Side-chain chemistry of a minibinder against a bacterial S23 ribosomal protein

This site on the bacterial S23 ribosomal protein mixes nonpolar helical surface with amides, charges and exposed backbone. A binder has to cover the greasy parts while compensating the polar groups for any water it displaces. The structures and effects described here come from a prediction model, with no binding measurements behind them.

Target sequence: MSRKYQRLNVWQDAMELAEKVYLITRNFPDEERYGLSQQMRRASVSIASNIAEGSGRGTDKDFVRFLHMARGSLQELETQLFLSSRLAFHEELEKLSQDVDHIYAMLNNLIQALKSA

Starting minibinder: SPTEARLARLRARLLALTRRYAELVRQGESGEIERRLERVRRQAGAVIAQLRAAEGIDEEQPGPLTPSAVEDYLRFAADRHFPD

Structure prediction before any mutation:
């Protein structure tokens, strides 16, 4: 039996992004293990975690607050994806940026729907 | 005011669609139920778009509503307003 937050498409998409971040950071230079690799993994997990926590809070206003935090973590991760790409740590910028843009659009649409309702 | 009345009607319509969504989800899974869920999602998306336009909200351009985002709203709202 799945929890309510697990049925949210935005949560599922955030989990898939986090998995991809773990896979690409596995190939970063070893000196980044406790640097950029760890930071990107933490940011990616935070996106899904904030969505889940917000959905369990019981009010639209609290959900919106946590969705804003998820969006903030997404932007942090996006910055780290650009930086790691500029440092030639991975070749996945275009593909992962599409996933970031998708989740960003979903978060914004959900926030605005909750505020409008 | 006419604007406030229109917003109230749109919000009431969205709540009714959310109730219908909750009812359909509880009936299980079938081709017919999925077709009705799709219709509810489409109708809810249209109401949400009208609410966004009528309120003159946020200058940010979030792009068109996607079916996935409408579905996430309905799942959350159904659980919040019409729990088991």
């Amino acid at each position: 039996m799945s929890r309510k937050y697990q049925r949210l498409n935005v949560w599922q998409d955030a989990m898939e992004l986090a998995e991809k971040v773990y896979l690409i950071t596995r190939n970063f230079p070893d000196e980044e293990r406790y640097g950029l690799s760890q930071q990107m993994r933490r940011a990616s997990v935070s996106i899904a975690s904030n969505i889940a926590e917000g959905s369990g809070r019981g009010t639209d206003k609290d959900f919106v607050r946590f969705l804003h935090m998820a969006r903030g973590s997404l932007q942090e991760l996006e910055t780290q994806l650009f930086l790691s790409s500029r440092l030639a740590f991975h070749e996945e910028l275009e593909k992962l940026s599409q996933d970031v843009d998708h989740i960003y659009a979903m978060l914004n649409n959900l926030i605005q729907a909750l505020k409008s309702a | 005011s006419p604007t406030e009345a229109r917003l109230a009607r749109l919000r009431a319509r969205l709540l009714a669609l959310t109730r219908r969504y909750a009812e359909l989800v509880r009936q299980g899974e079938s081709g017919e139920i999925e077709r009705r869920l799709e219709r509810v999602r489409r109708q809810a998306g249209a109401v949400i778009a009208q609410l966004r336009a009528a309120e003159g909200i946020d200058e940010e351009q979030p792009g068109p509503l996607t079916p996935s985002a409408v579905e996430d709203y309905l799942r959350f709202a159904a659980d919040r307003h019409f729990p088991d």

The binder's third helix runs across the target's N-terminal region, the surface around Asp60 and the C-terminal helix. Its first two helices and a loop also reach that C-terminal helix. Each variant is built on, and compared with, the best design so far.

With R11V, computed binding goes down sharply. Arg11, in the binder's first helix, hydrogen bonds to the backbone of target Ser116 and Ala117. Valine is short and has no side-chain donor, which may be why the variant cannot be placed reliably.

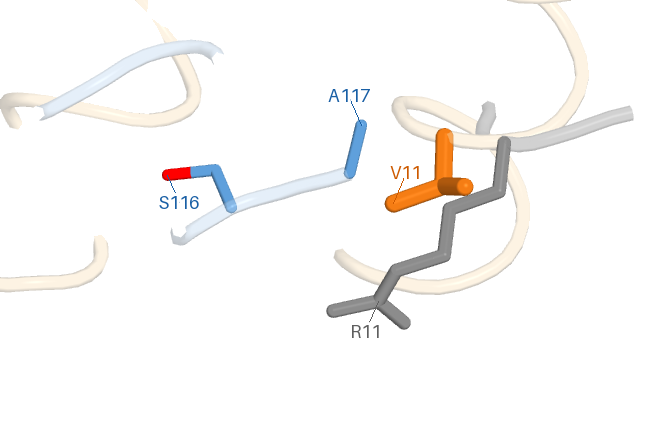
R11V beside target Ser116 and Ala117, with the old side chain gray, the new one orange and target residues blue. Dashes in these pictures mark polar contacts in a single prediction; some don't hold up in repeat predictions, and the text doesn't count them.

D72P+F76P underperforms badly in silico. In the third helix, Asp72 hydrogen bonds to target Asn9 and Val10, while Phe76 rests against target Ser55, Asp60, Phe63 and Leu114. No dependable complex emerges. Prolines remove those side chains and probably disrupt the helix, though their separate effects are unknown.

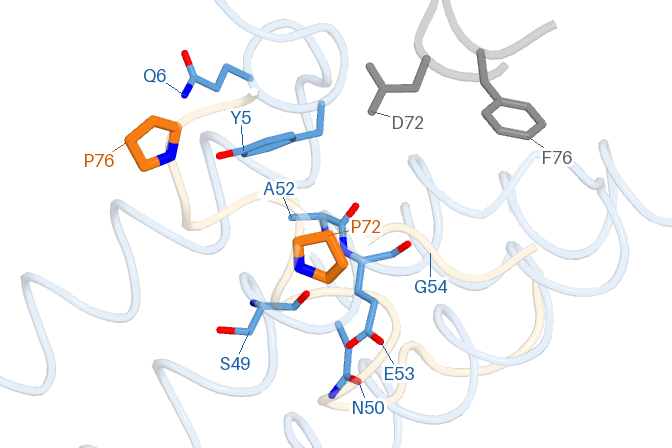
D72P+F76P laid onto the earlier pose, near target Tyr5, Gln6, Asn50 and Glu53.

R80F makes the modelled interface deteriorate. Arg80, late in the third helix, forms a salt bridge with target Asp60 and a hydrogen bond to the Gly58 backbone. Phenylalanine only lies against target Gly58 and Thr59, apparently a poor trade, even though binder Ile57 gains contact with target Gln112.

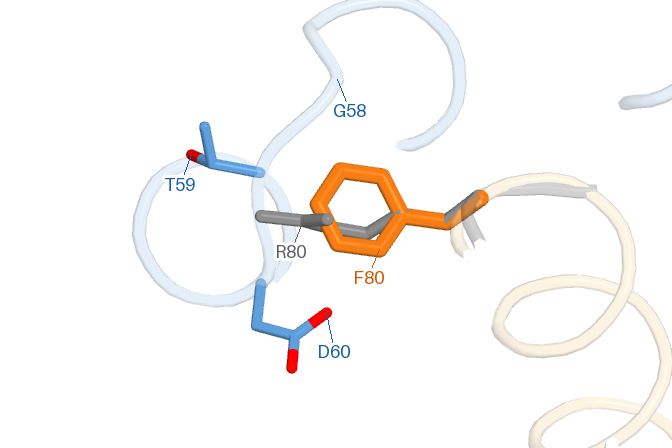
R80F with target Gly58, Thr59 and Asp60.

Computed binding falls steeply with D72N. Asp72 nestles against target Leu8, Asn9 and Leu110, hydrogen bonding to the Asn9 side chain and the backbone of Asn9 and Val10. Asparagine is similar in size, yet leaves the docking uncertain. The backbone NH groups there probably favor a charged acceptor over a neutral amide.

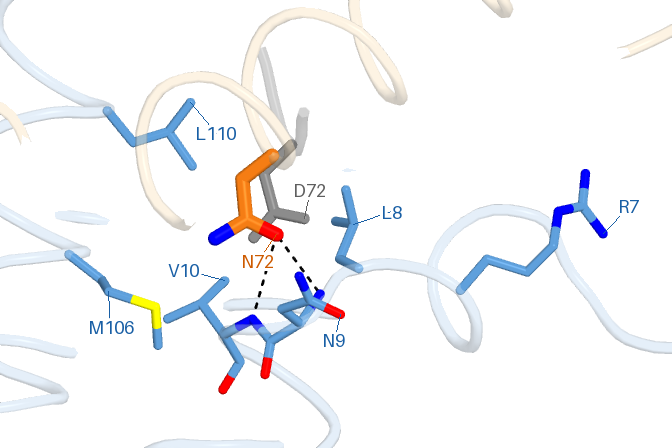
D72N among target Leu8, Asn9, Val10 and Leu110.

R11I+P62L underperforms in silico. Ile11 loses arginine's hydrogen bonds and only grazes target Ser116. In the binder's loop, Leu62 settles against target Asn108 and Gln112, where proline made little contact. Given R11V, position 11 is the likelier culprit.

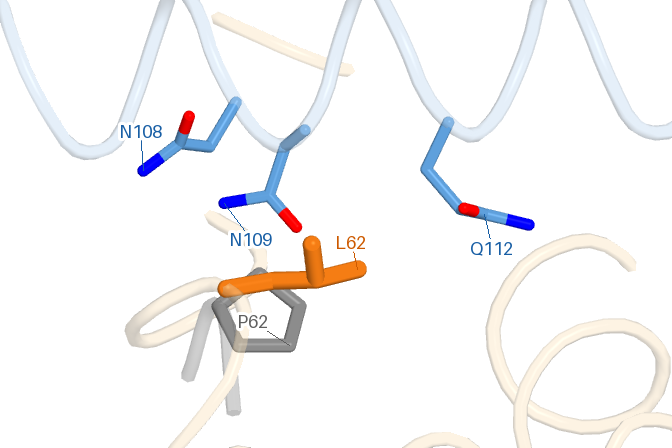
P62L with target Asn108, Asn109 and Gln112.

Under D72H, the modelled interface deteriorates severely. No trustworthy arrangement is found, plausibly because a bulkier, mostly neutral ring cannot reproduce the carboxylate's bonds to target Asn9 and Val10.

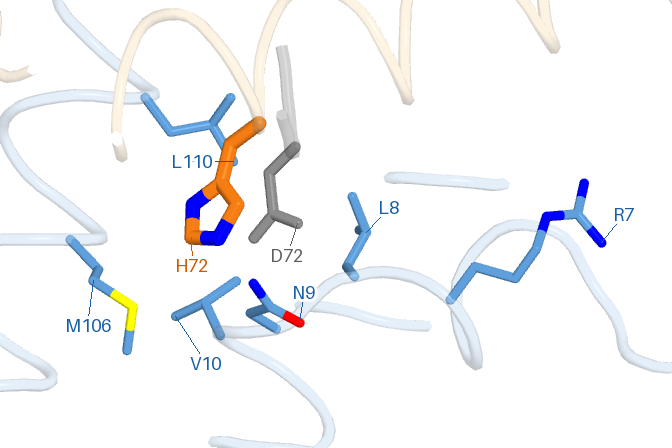
D72H near target Asn9, Val10, Met106 and Leu110.

I48M+R75Y leaves computed binding about level. In the second helix, Met48 loosens isoleucine's contact with target Ala113. In the third, Tyr75 hydrogen bonds to the backbone of target Lys4 instead of Arg7, and lies along Lys4, Arg7 and Leu8. The mutations may be neutral or may cancel, and the starting design stays in place.

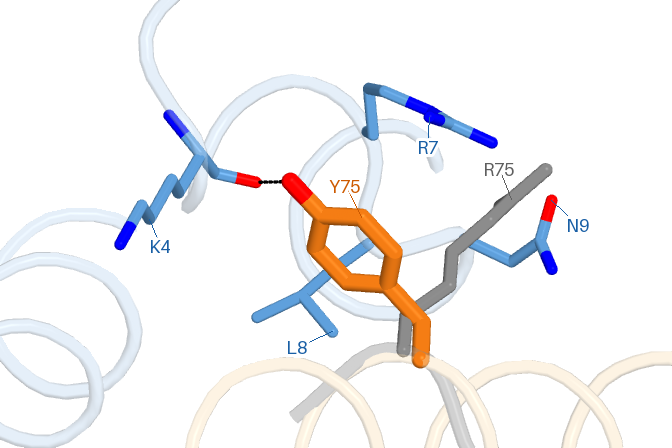
R75Y with target Lys4, Arg7, Leu8 and Asn9.

With R52F+R80V, computed binding goes up sharply. In the second helix, Arg52's hydrogen bond to target Gln112 gives way to a ring covering Asn109, Gln112 and Ala113. Val80 gives up arginine's polar bonds and touches target Gly58, while binder His81 picks up a hydrogen bond to target Asp60. Burying more helical surface while keeping Asp60 paired could explain the gain, but neither mutation is tested alone. Both are carried forward.

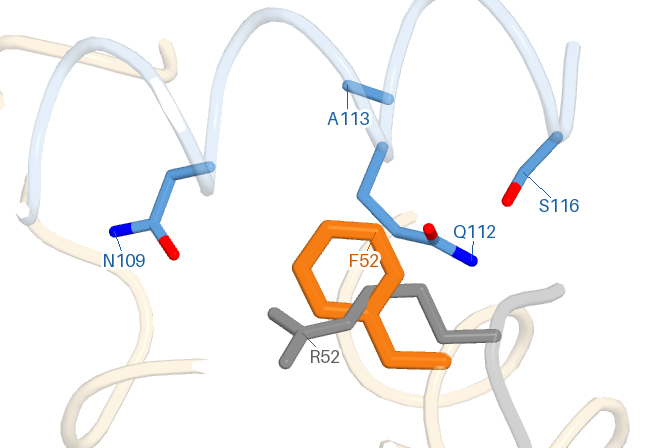
R52F with target Asn109, Gln112, Ala113 and Ser116.

R75H performs much like the best design so far in silico and is not kept. Histidine moves the backbone hydrogen bond from target Arg7 to Lys4 and touches Arg7 and Leu8, seemingly an even exchange.

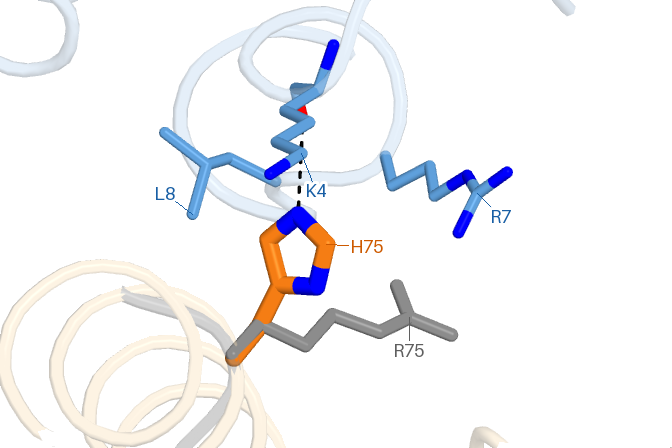
R75H beside target Lys4, Arg7 and Leu8.

D72L sends computed binding far down. Leucine might suit target Leu8 and Leu110, but its side chain cannot hydrogen bond to Asn9 or Val10. The binder finds no convincing position, suggesting that nonpolar contact is insufficient here.

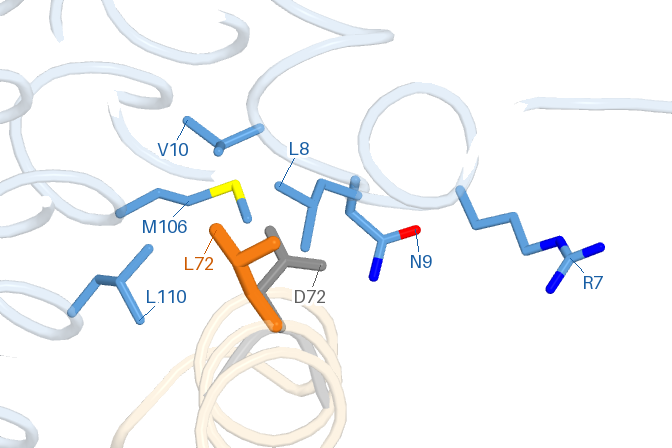
D72L laid onto the earlier pose, among target Leu8, Asn9, Val10 and Leu110.

D72H, now in the design carrying Phe52 and Val80, again underperforms heavily in silico. Its placement is unresolved, so the gains elsewhere apparently cannot replace aspartate's hold on the target backbone.

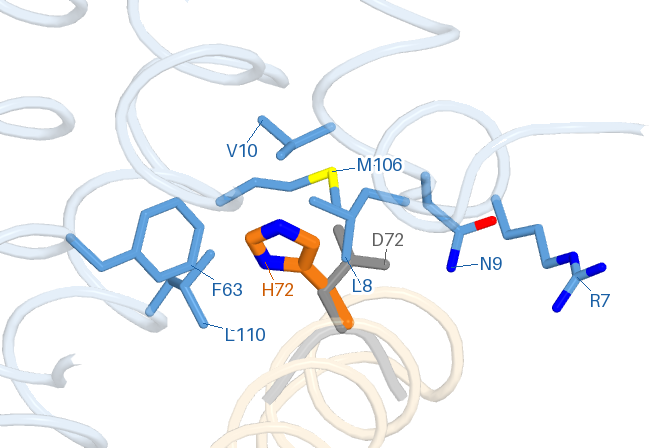
D72H laid onto the earlier pose, near target Asn9, Val10, Phe63 and Leu110.

The modelled interface deteriorates with Y73L+H81Y. Tyr73, in the third helix, spans target Ala113, Leu114 and Ala117, whereas leucine misses Ala117. Tyr81 retains the hydrogen bond to target Asp60. Binder Ile48, Leu51 and Phe52 also lose contacts, and additions such as a salt bridge from binder Glu59 to target Lys115 do not appear to compensate. The shorter residue at 73 is a plausible cause, though it is not isolated.

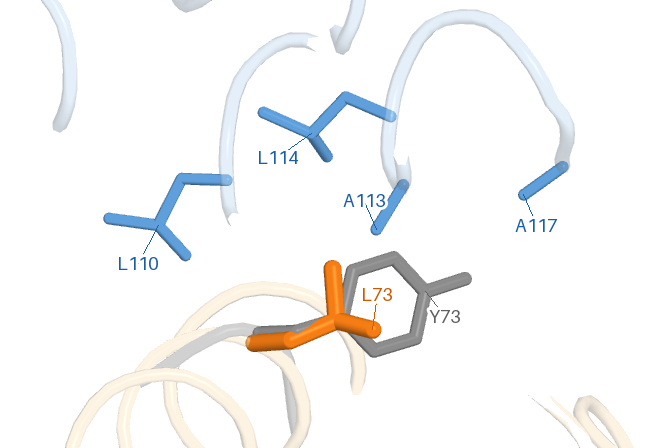
Y73L with target Leu110, Ala113, Leu114 and Ala117.

L65M makes no real difference to computed binding and is set aside. This loop residue keeps its contact with target Asn109 and now reaches Ala113, perhaps offset by binder Phe52 losing touch with target Asn109.

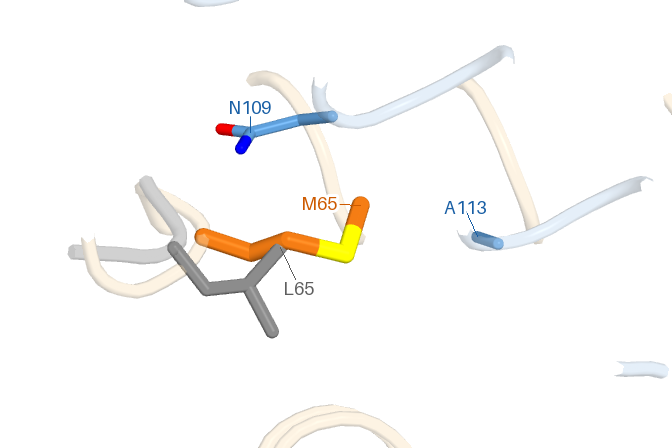
L65M beside target Asn109 and Ala113.

After E71Q, the modelled interface is about as good as before. Glu71, in the third helix, hydrogen bonds to target Asn9, which glutamine merely brushes. That bond seems dispensable, although glutamate stays in the design.

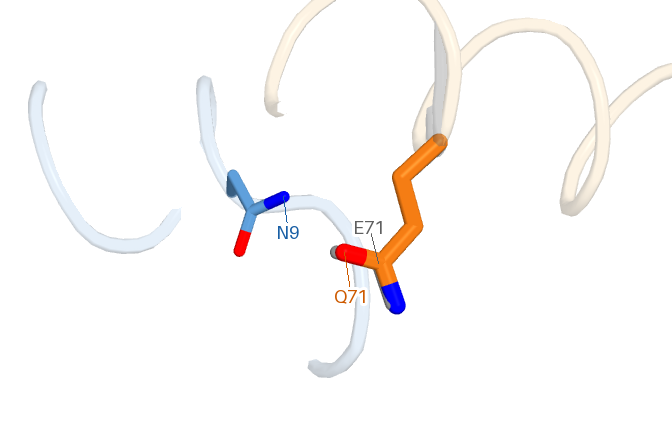
E71Q next to target Asn9.

L65E+R75E roughly ties in silico and is not adopted. Glu65 leaves target Asn109 for His102, Ala105 and Met106, hydrogen bonding to the histidine. Glu75 replaces the bond to target Arg7's backbone with a salt bridge to its side chain. Finding new partners may be what makes these acids tolerable.

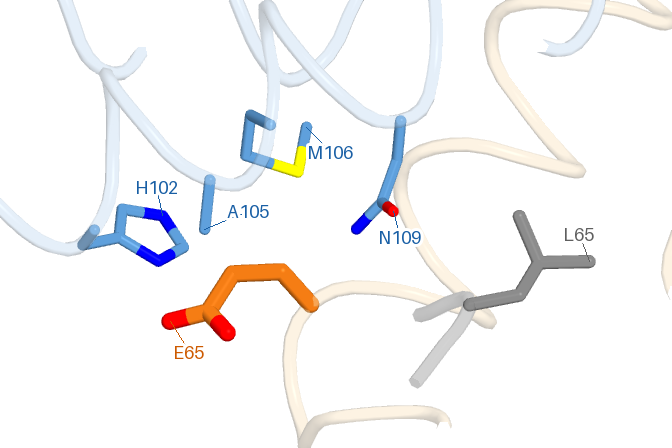
L65E with target His102, Ala105, Met106 and Asn109, the old binder laid onto the new pose.

P62V outperforms the best design so far in silico and is kept. In this background, Pro62 lies against target Tyr104, Ala105 and Asn108. Valine contacts Asn108 and Gln112 instead, and the backbones of binder Val62 and Thr66 gain hydrogen bonds to target Asn109. Removing proline frees a backbone NH and relaxes a constraint, which may let the loop fit better.

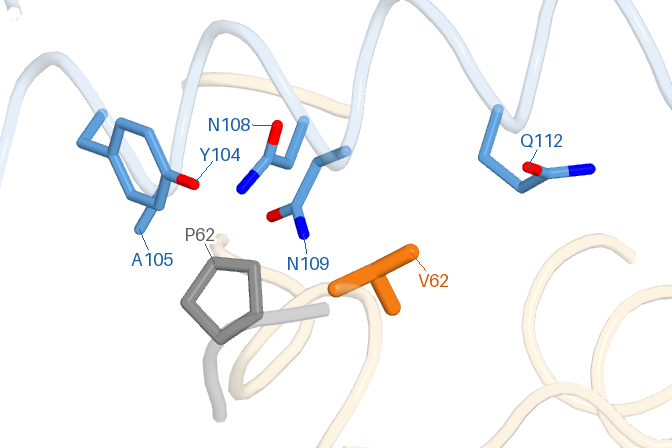
P62V with target Tyr104, Ala105, Asn108, Asn109 and Gln112.

Y73V lowers computed binding by a wide margin. Where tyrosine covers target Ala113, Leu114 and Ala117, valine scarcely reaches Leu110 and Ala113. Binder Leu14 and Ile48 lose their packing too, and His81 loses its bond to target Asp60. A large side chain here probably helps seat the whole binder.

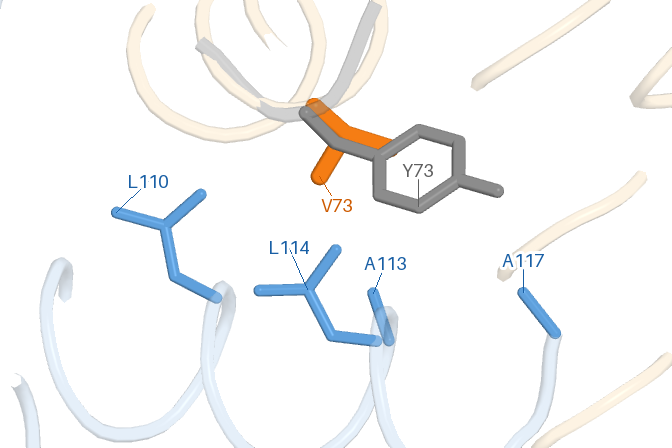
Y73V with target Leu110, Ala113, Leu114 and Ala117.

The best design overall carries R52F+P62V+R80V. Its interface is predicted with confidence, and it far outperforms the start in silico.

Final sequence: SPTEARLARLRARLLALTRRYAELVRQGESGEIERRLERVRRQAGAVIAQLFAAEGIDEEQVGPLTPSAVEDYLRFAADVHFPD

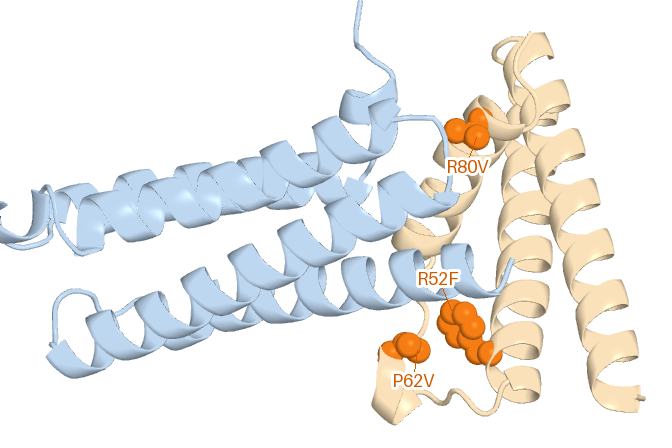
The final complex, with the target pale blue, the binder pale orange and the side chains changed by R52F+P62V+R80V as orange spheres.

For this target, the predictions favor a binder with aspartate at 72, facing the backbone of target Asn9 and Val10, and arginine at 11, reaching the backbone at the target's C-terminus. Along the target's C-terminal helix they favor a large aromatic at binder position 73 and valine over proline at 62. Phe52 and Val80 are favored as a pair, with binder His81 partnering target Asp60. Binder Phe76 covers target Phe63 and Leu114, although its contribution is never isolated. Binder positions 65, 71 and 75 appear to allow varied chemistry. The predictions argue against replacing Asp72 even with asparagine, shrinking Tyr73, putting branched nonpolar residues at 11 or phenylalanine at 80, and swapping the third helix's contact residues for prolines.